User: The target is a bacterial DinB-like domain-containing protein.

Target sequence: MESLFRAWKTSRMAYLKFFENYSLEQLNRIPDGFSNNLIWNIGHIIATQHKLIYIGSEVEGHIPEKIFNSYQSGTKPSAAVSQQEADLLKRLLLEQIEPTIRDFNNKKFVTYQQRTTGTGFHLTSITDAFEWNNFHEGLHLGYMMSIRKFIATKIPR

Starting minibinder: SRLRRAFRSFVRFFARVIREVDGDDDDDDDDAFDIDNFPSIGNLLDVAGDIARVFRFFARRSGNPILIRFANQLARKYRRLERAYN

Co-folded model of the target and the binder:
């Protein structure tokens, strides 16, 4: 478990860098060829972490229901994200880590809603959920690295 | 073109994996990409390369054979795209 938590912390630090490196306008931009933007992907990995770890184990999580509903799978950008919401997402990125690790160490994740996806992924335990969450955050990080290629030439670092 | 079809195959596989990892049983096939609106062929290769490398990184750290298999499939699709580009 320690290596999974270490990888998760590393992932969240990489995501946090997007707030440091890009303006709100850039975070909201949907480049040609893409179906969403940087800020949506940031919200999405927060929503999905909640789904995989807390909803899957039927434990009360640590994110506002509005954030989950705005960024869960099947959503897309509709209106530009405000600075206030961007600031909330930035806080949530890191604030999930220690409470979630504490909940794991306190054995709050007793059962898991097992499922098998159409591609053969098997979610059978909270350990699987942490593995899939790290993988999912990596997928979206690769997607965001692709998005930024179409906006990074506009603002120097 | 053959290059754009190879890229379409790559990104549709990637998008499908994302939906399945989400555990989402939603009714739509939302693609992460609007393939027909990509501006240049060079960008397609760079996009696919970054996705394949990050995917492989996380799959290997998981130790999960299903994730490693998907990473290998994505890498094979990327190499086909690279060969079609050259």
């Amino acid at each position: 478990m320690e290596s999974l938590f270490r990888a998760w912390k590393t992932s969240r630090m990489a995501y946090l860098k997007f707030f440091e490196n890009y303006s709100l306008e850039q975070l909201n931009r949907i480049p040609d060829g893409f179906s969403n933007n940087l800020i949506w992907n940031i919200g999405h990995i927060i929503a999905t972490q909640h789904k995989l770890i807390y909803i899957g184990s039927e434990v009360e999580g640590h994110i506002p229901e509005k954030i989950f509903n705005s960024y869960q799978s099947g959503t897309k950008p509709s209106a530009a994200v405000s600075q206030q919401e961007a600031d909330l997402l930035k806080r949530l990125l890191l604030e999930q880590i220690e409470p979630t690790i504490r909940d794991f160490n306190n054995k709050k994740f007793v059962t898991y809603q097992q499922r098998t996806t159409g591609t053969g992924f098997h979610l059978t335990s909270i350990t699987d959920a942490f593995e899939w969450n790290n993988f999912h955050e990596g997928l979206h990080l690769g997607y965001m690295m692709s998005i930024r290629k179409f906006i990074a030439t506009k603002i120097p670092r | 073109s053959r290059l754009r079809r190879a890229f379409r195959s790559f990104v549709r596989f990637f998008a499908r994996v994302i939906r399945e990892v989400d555990g989402d049983d939603d009714d739509d096939d939302d693609d992460a990409f609007d393939i027909d609106n990509f501006p240049s062929i060079g960008n397609l290769l760079d996009v696919a390369g970054d996705i394949a490398r990050v995917f492989r990184f996380f799959a290997r750290r998981s130790g999960n054979p299903i994730l490693i298999r998907f990473a290998n499939q994505l890498a094979r699709k990327y190499r086909r795209l690279e060969r079609a580009y050259n």

Reply: All the structures and binding effects here are computed estimates that only experiments could confirm.

User: Does A32P/L67F strengthen how the binder holds onto the target?

Reply: Yes, it is predicted to strengthen binding, and this variant becomes the working design. In the binder's loop, P32 keeps alanine's contacts with target Y143 and adds a backbone hydrogen bond to target S35. In helix 3, F67 meets target F121, W132 and F135 as leucine does, and also reaches E131. Proline may steady the loop and the ring may suit its aromatic neighbours, but their contributions can't be separated here.

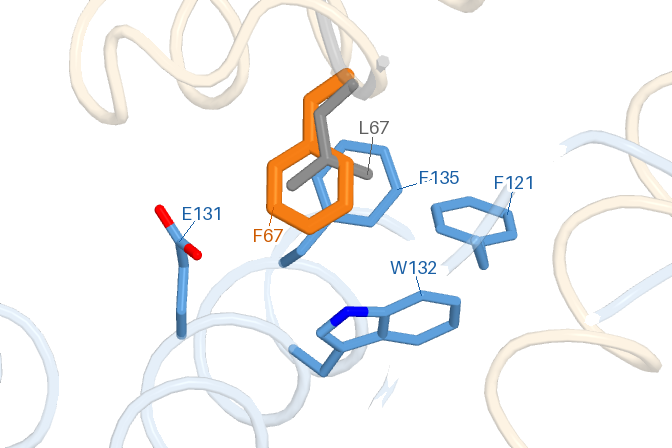
L67F beside target F121, E131, W132 and F135, with the old side chain gray, the new one orange and target residues blue. Here and below, any dashes link polar atoms that lie close in one sampled model; the text goes by what most predictions agree on, which may be fewer bonds.

User: Is the D34N variant predicted to strengthen or weaken binding?

Reply: Neither; predicted binding stays about the same, so D34 remains. Both versions of this loop residue rest against target G33 and form a backbone-to-backbone hydrogen bond with it, which needs no side-chain charge.

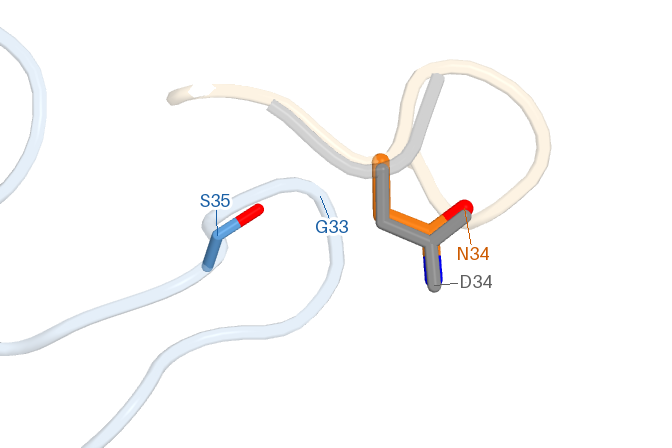
D34N with target G33 and S35.

User: What's the verdict on V47R?

Reply: Very unfavourable, with much weaker predicted binding. V47, in binder helix 2, sits against target S146 and F150. The arginine variant has no reliable bound arrangement, so its contacts are unknown. A long, charged side chain probably fits poorly in valine's place.

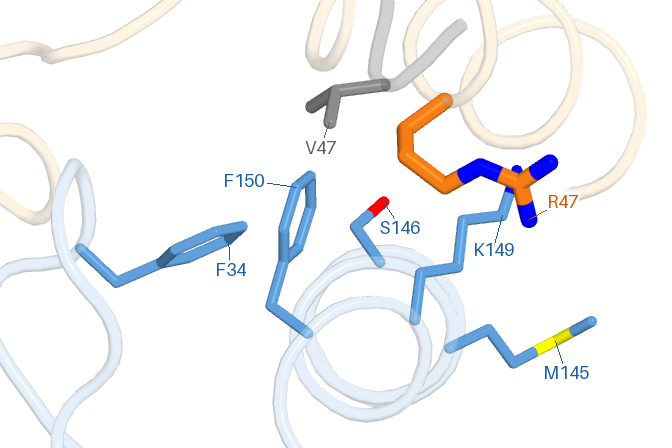
V47R laid onto the earlier design's pose, with target F34, M145, S146, K149 and F150.

User: Does P32K/F33D strengthen the binder's hold?

Reply: No, predicted binding gets far weaker. In the working design, both loop residues lie against target Y143, while F33 also meets target F34 and the P32 backbone bonds to target S35 and Y143. The variant can't be placed on the target with confidence. Putting charges against aromatic rings is a plausible cause, though either substitution could be responsible.

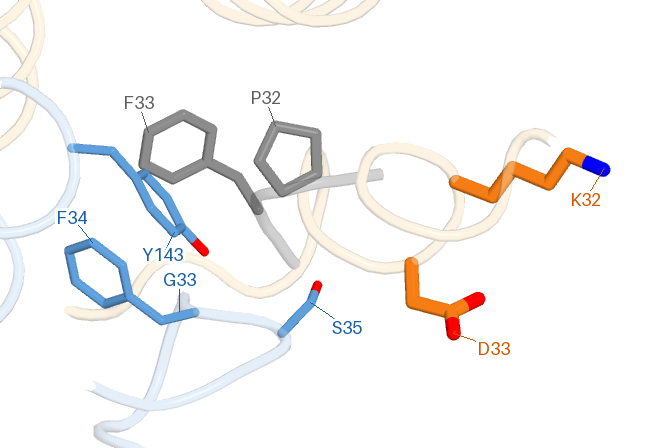
P32K/F33D laid onto the earlier design's pose, with target G33, F34, S35 and Y143.

User: Is I51S predicted to strengthen or weaken binding?

Reply: Predicted to weaken it. I51, in binder helix 2, only grazes target G142, Y143 and S146. Serine gains a hydrogen bond to S146, but that apparently doesn't make up for losing a nonpolar side chain, which may fill space or support the binder's fold.

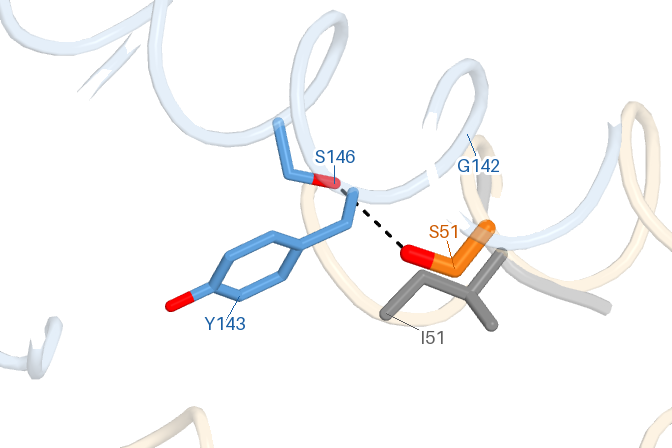
I51S with target G142, Y143 and S146.

User: What's the verdict on V47K?

Reply: Unfavourable, with weaker predicted binding. Lysine gives up valine's contacts with target S146 and F150, lying instead against target K149 and near the like charge of R148. Amid shifts elsewhere, binder E20 loses its hydrogen bonds to target T117 and T119. Together with the arginine result, this suggests that a long, positive side chain is unsuitable here.

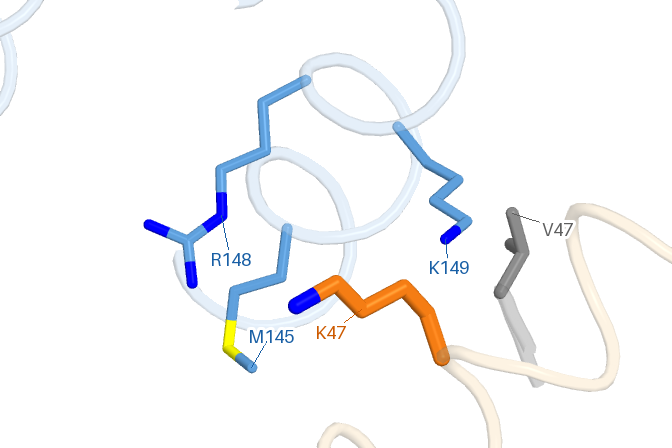
V47K with target M145, R148 and K149, the old binder laid onto the new pose.

User: Does D28S strengthen how the binder holds on?

Reply: No, predicted binding stays roughly where it was, and D28 is kept. Neither aspartate nor serine makes a lasting target contact from this loop position. Binder P39 gains a contact with target D32, to no evident benefit.

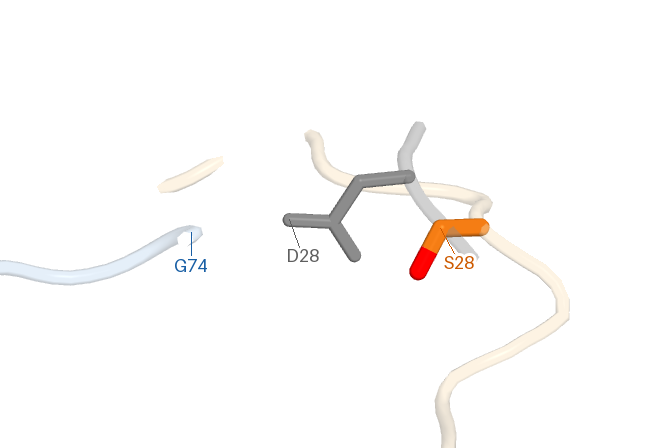
D28S with target G74.

User: Is V47F/D50E predicted to strengthen or weaken binding?

Reply: Predicted to weaken it. In binder helix 2, F47 still touches target S146 but trades F150 for F34. E50 keeps aspartate's salt bridge to target K149, adds one to R148 and touches M145. Meanwhile, binder E20 loses contact with target T117. Given the other results at 47, the bulky ring is a likely culprit, but E50 isn't tested alone.

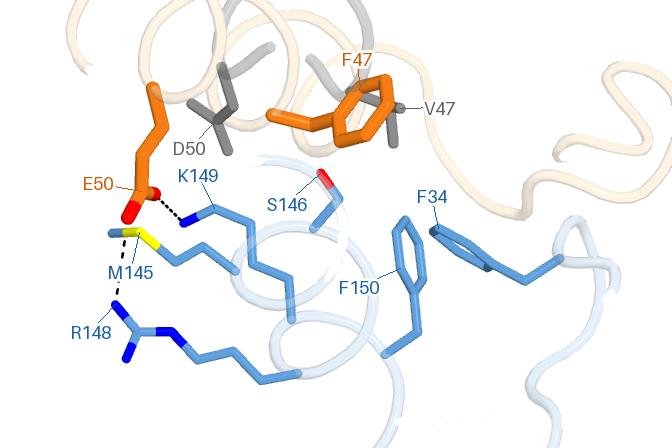
V47F/D50E with target F34, M145, S146, R148, K149 and F150.

User: What's the verdict on N43R?

Reply: Favourable: predicted binding improves, and R43 joins the working design. Like asparagine, this helix 2 residue lies against target F150, but the longer arginine also hydrogen-bonds to the backbone of target K149. Binder P39 picks up target D32 as well. The added bond may help, though this comparison doesn't establish it as the cause.

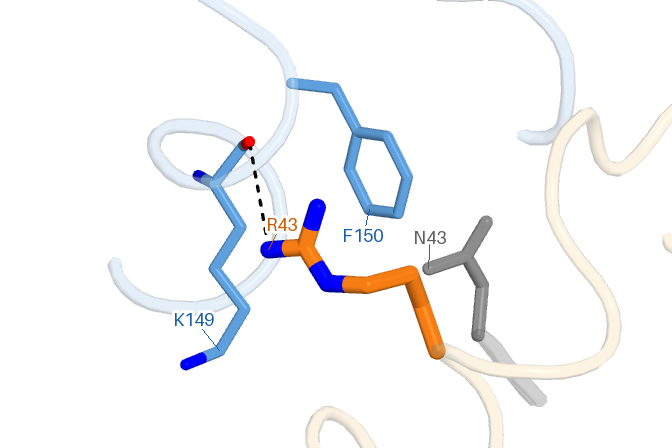
N43R with target K149 and F150.

User: Does D31H/I51H strengthen the binder's hold on the target?

Reply: No, predicted binding gets much weaker. In the loop, H31 leans on target Y143 and lacks the backbone hydrogen bond that D31 makes to target S35. H51 goes beyond isoleucine's light touch, pressing on target G142 and Y143 and hydrogen-bonding to G142's backbone and S146. Binder P32 and N37 lose backbone bonds to target Y143 and G33, respectively. The histidines may disturb the loop's seating, though neither can be singled out.

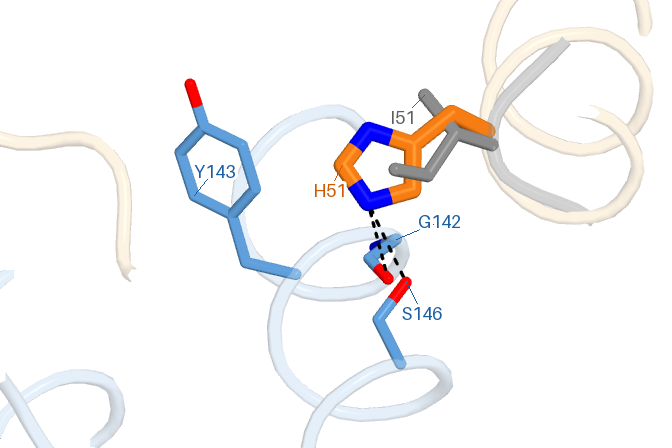
I51H with target G142, Y143 and S146.

User: Is I18M predicted to strengthen or weaken binding?

Reply: Neither; predicted binding is about the same, so I18 stays. In binder helix 1, isoleucine touches target L139 and H140, while methionine retains only H140. The site seems to tolerate either nonpolar side chain.

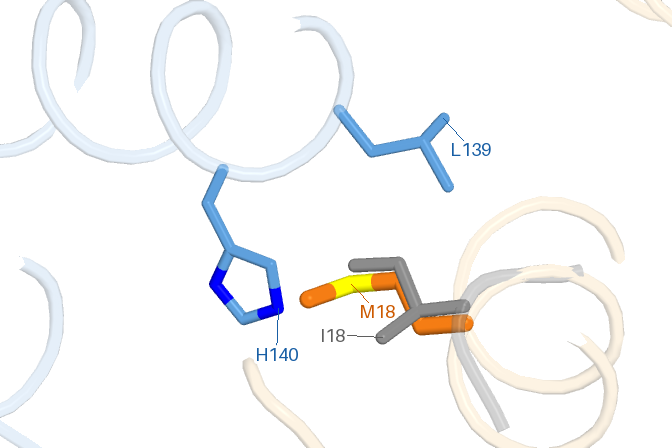
I18M with target L139 and H140.

User: What's the verdict on D22S?

Reply: Favourable: modelled binding improves, and S22 enters the working design. At the end of binder helix 1, D22 hydrogen-bonds to target H44 and, through its backbone, to K51. Serine gives up both and settles against target H136. Binder G23 and D30 gain hydrogen bonds to target R115 and G74, respectively, and binder F58 moves from target L141 to F135. A small, uncharged residue may be easier to bury and let its neighbours sit better.

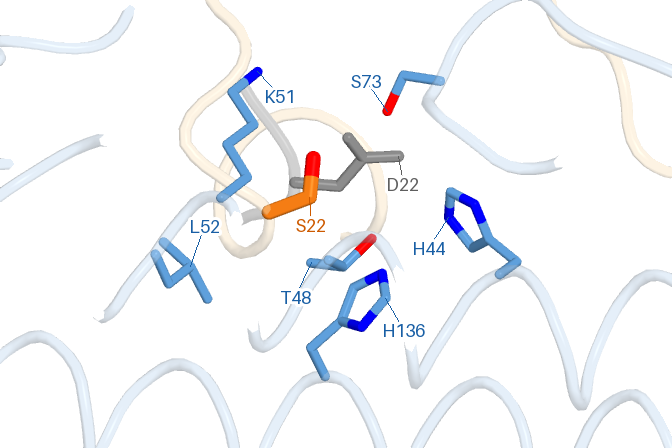
D22S with target H44, T48, K51, L52, S73 and H136.

User: Does R43D strengthen how the binder holds on?

Reply: No, predicted binding stays roughly where it was, and R43 is retained. Aspartate still touches target F150 but loses the bond to K149's backbone. Neither that bond nor a positive charge seems necessary now, so the contacts leave arginine's earlier advantage over asparagine unexplained.

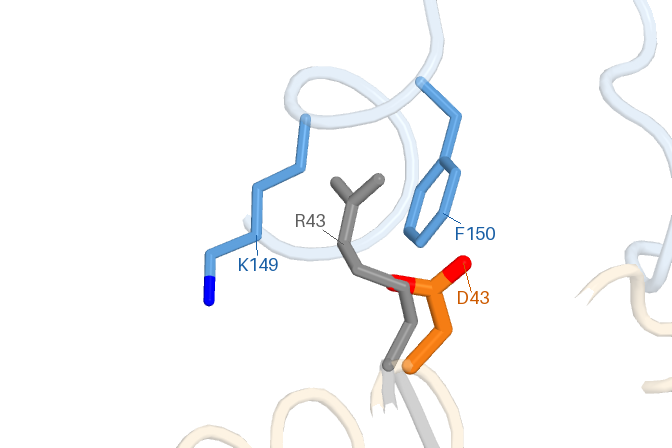
R43D with target K149 and F150.

User: Is A59G/F67L predicted to strengthen or weaken binding?

Reply: Predicted to weaken it. A59, in binder helix 2, rests on target F135, which glycine hardly reaches. L67 keeps phenylalanine's contacts with target E131, W132 and F135 but loses F121. Both substitutions thin the cover over this aromatic patch, and glycine may also loosen the helix, so the loss can't be assigned to F67L alone.

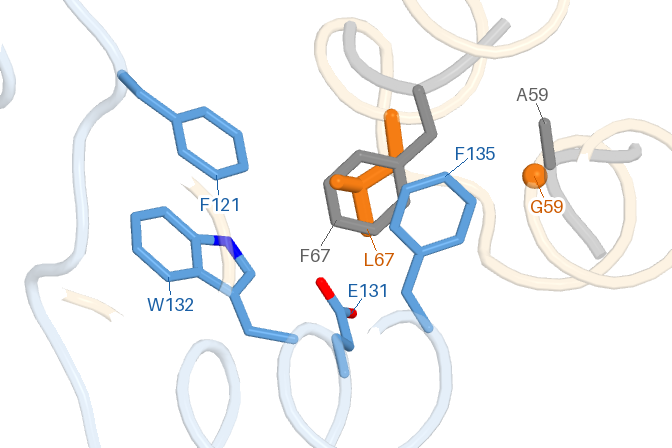
F67L/A59G with target F121, E131, W132 and F135.

User: What's the verdict on V21F?

Reply: Unfavourable, with weaker predicted binding. V21, in binder helix 1, meets target F135 and H136. Phenylalanine keeps both and adds W132, so the contacts alone don't explain the decline. The ring may be too large to sit comfortably there.

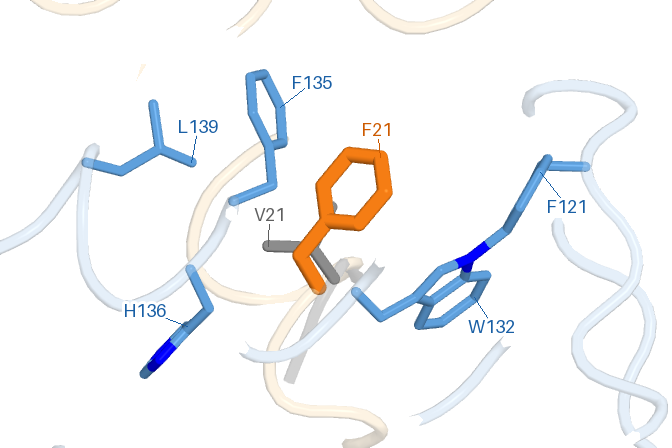
V21F with target F121, W132, F135, H136 and L139.

User: With R43 and S22 in place, does D34N strengthen the binder's hold?

Reply: No, predicted binding again stays roughly level, and D34 is kept. Asparagine preserves the contacts with target G33 and adds a hydrogen bond to the backbone of target F34. However, binder D30 and N37 lose their bonds to target G74 and G33, which may offset it.

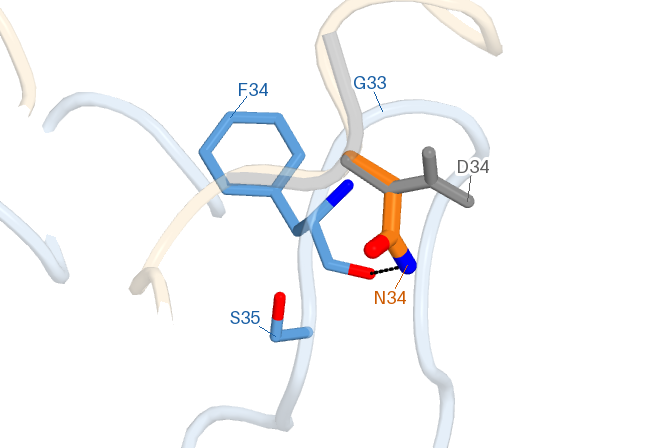
D34N with target G33, F34 and S35.

User: Is I18M/A48L predicted to strengthen or weaken binding?

Reply: Predicted to strengthen it, and both substitutions carry forward. M18 now touches target L139 and H140, just as isoleucine does. Position 48, in binder helix 2, has no consistent target contact with either side chain, and binder D30 loses its bond to target G74, so the contacts don't account for the gain. Since I18M alone is neutral in an earlier design, leucine may help by supporting the binder's fold, but it isn't tested separately.

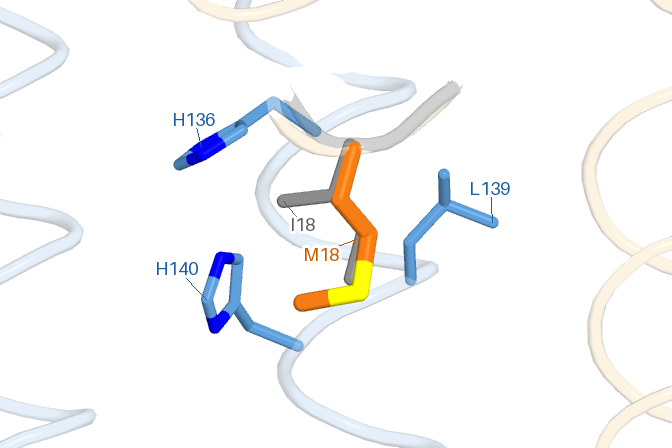
I18M with target H136, L139 and H140.

User: Which design is best overall?

Reply: The one carrying I18M/D22S/A32P/N43R/A48L/L67F. It is predicted to bind far better than the starting design, with a confidently modelled interface.

Final sequence: SRLRRAFRSFVRFFARVMREVSGDDDDDDDDPFDIDNFPSIGRLLDVLGDIARVFRFFARRSGNPIFIRFANQLARKYRRLERAYN

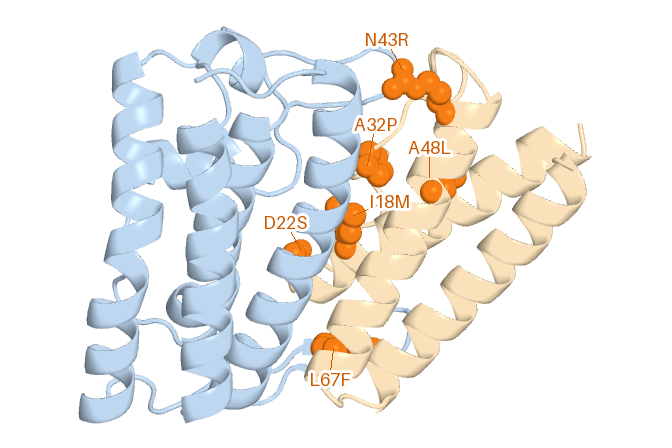
The whole final complex, target pale blue and binder pale orange, with side chains that differ from the start as orange spheres.

User: What does this target want from a binder?

Reply: The predictions favor nonpolar cover over target F121, W132, F135 and L139, supplied by binder M18, V21, F55, F58, A59, F67 and F70. Size matters: valine beats phenylalanine at 21, while phenylalanine at 67 is in the better design of both paired comparisons. Beside target H136, they prefer serine to aspartate at binder position 22.

They also favor a loop with P32 and F33 against target Y143 and backbone bonds to target G33 and S35. Helix 2 does best with compact valine at 47, against target S146 and F150, and isoleucine at 51. Binder E20's hydrogen bonds to target T117 and T119 and binder D50's salt bridge to target K149 supply polar contacts, though neither position is tested alone. Binder positions 28 and 34 tolerate the polar swaps tried, and 43 accepts arginine or aspartate.

The predictions argue against long positive side chains at binder position 47, charges at 32 and 33 together, serine at 51, paired histidines at 31 and 51, and shrinking 59 and 67 together. An extra hydrogen bond or salt bridge doesn't reliably improve predicted binding when it comes at the expense of fit.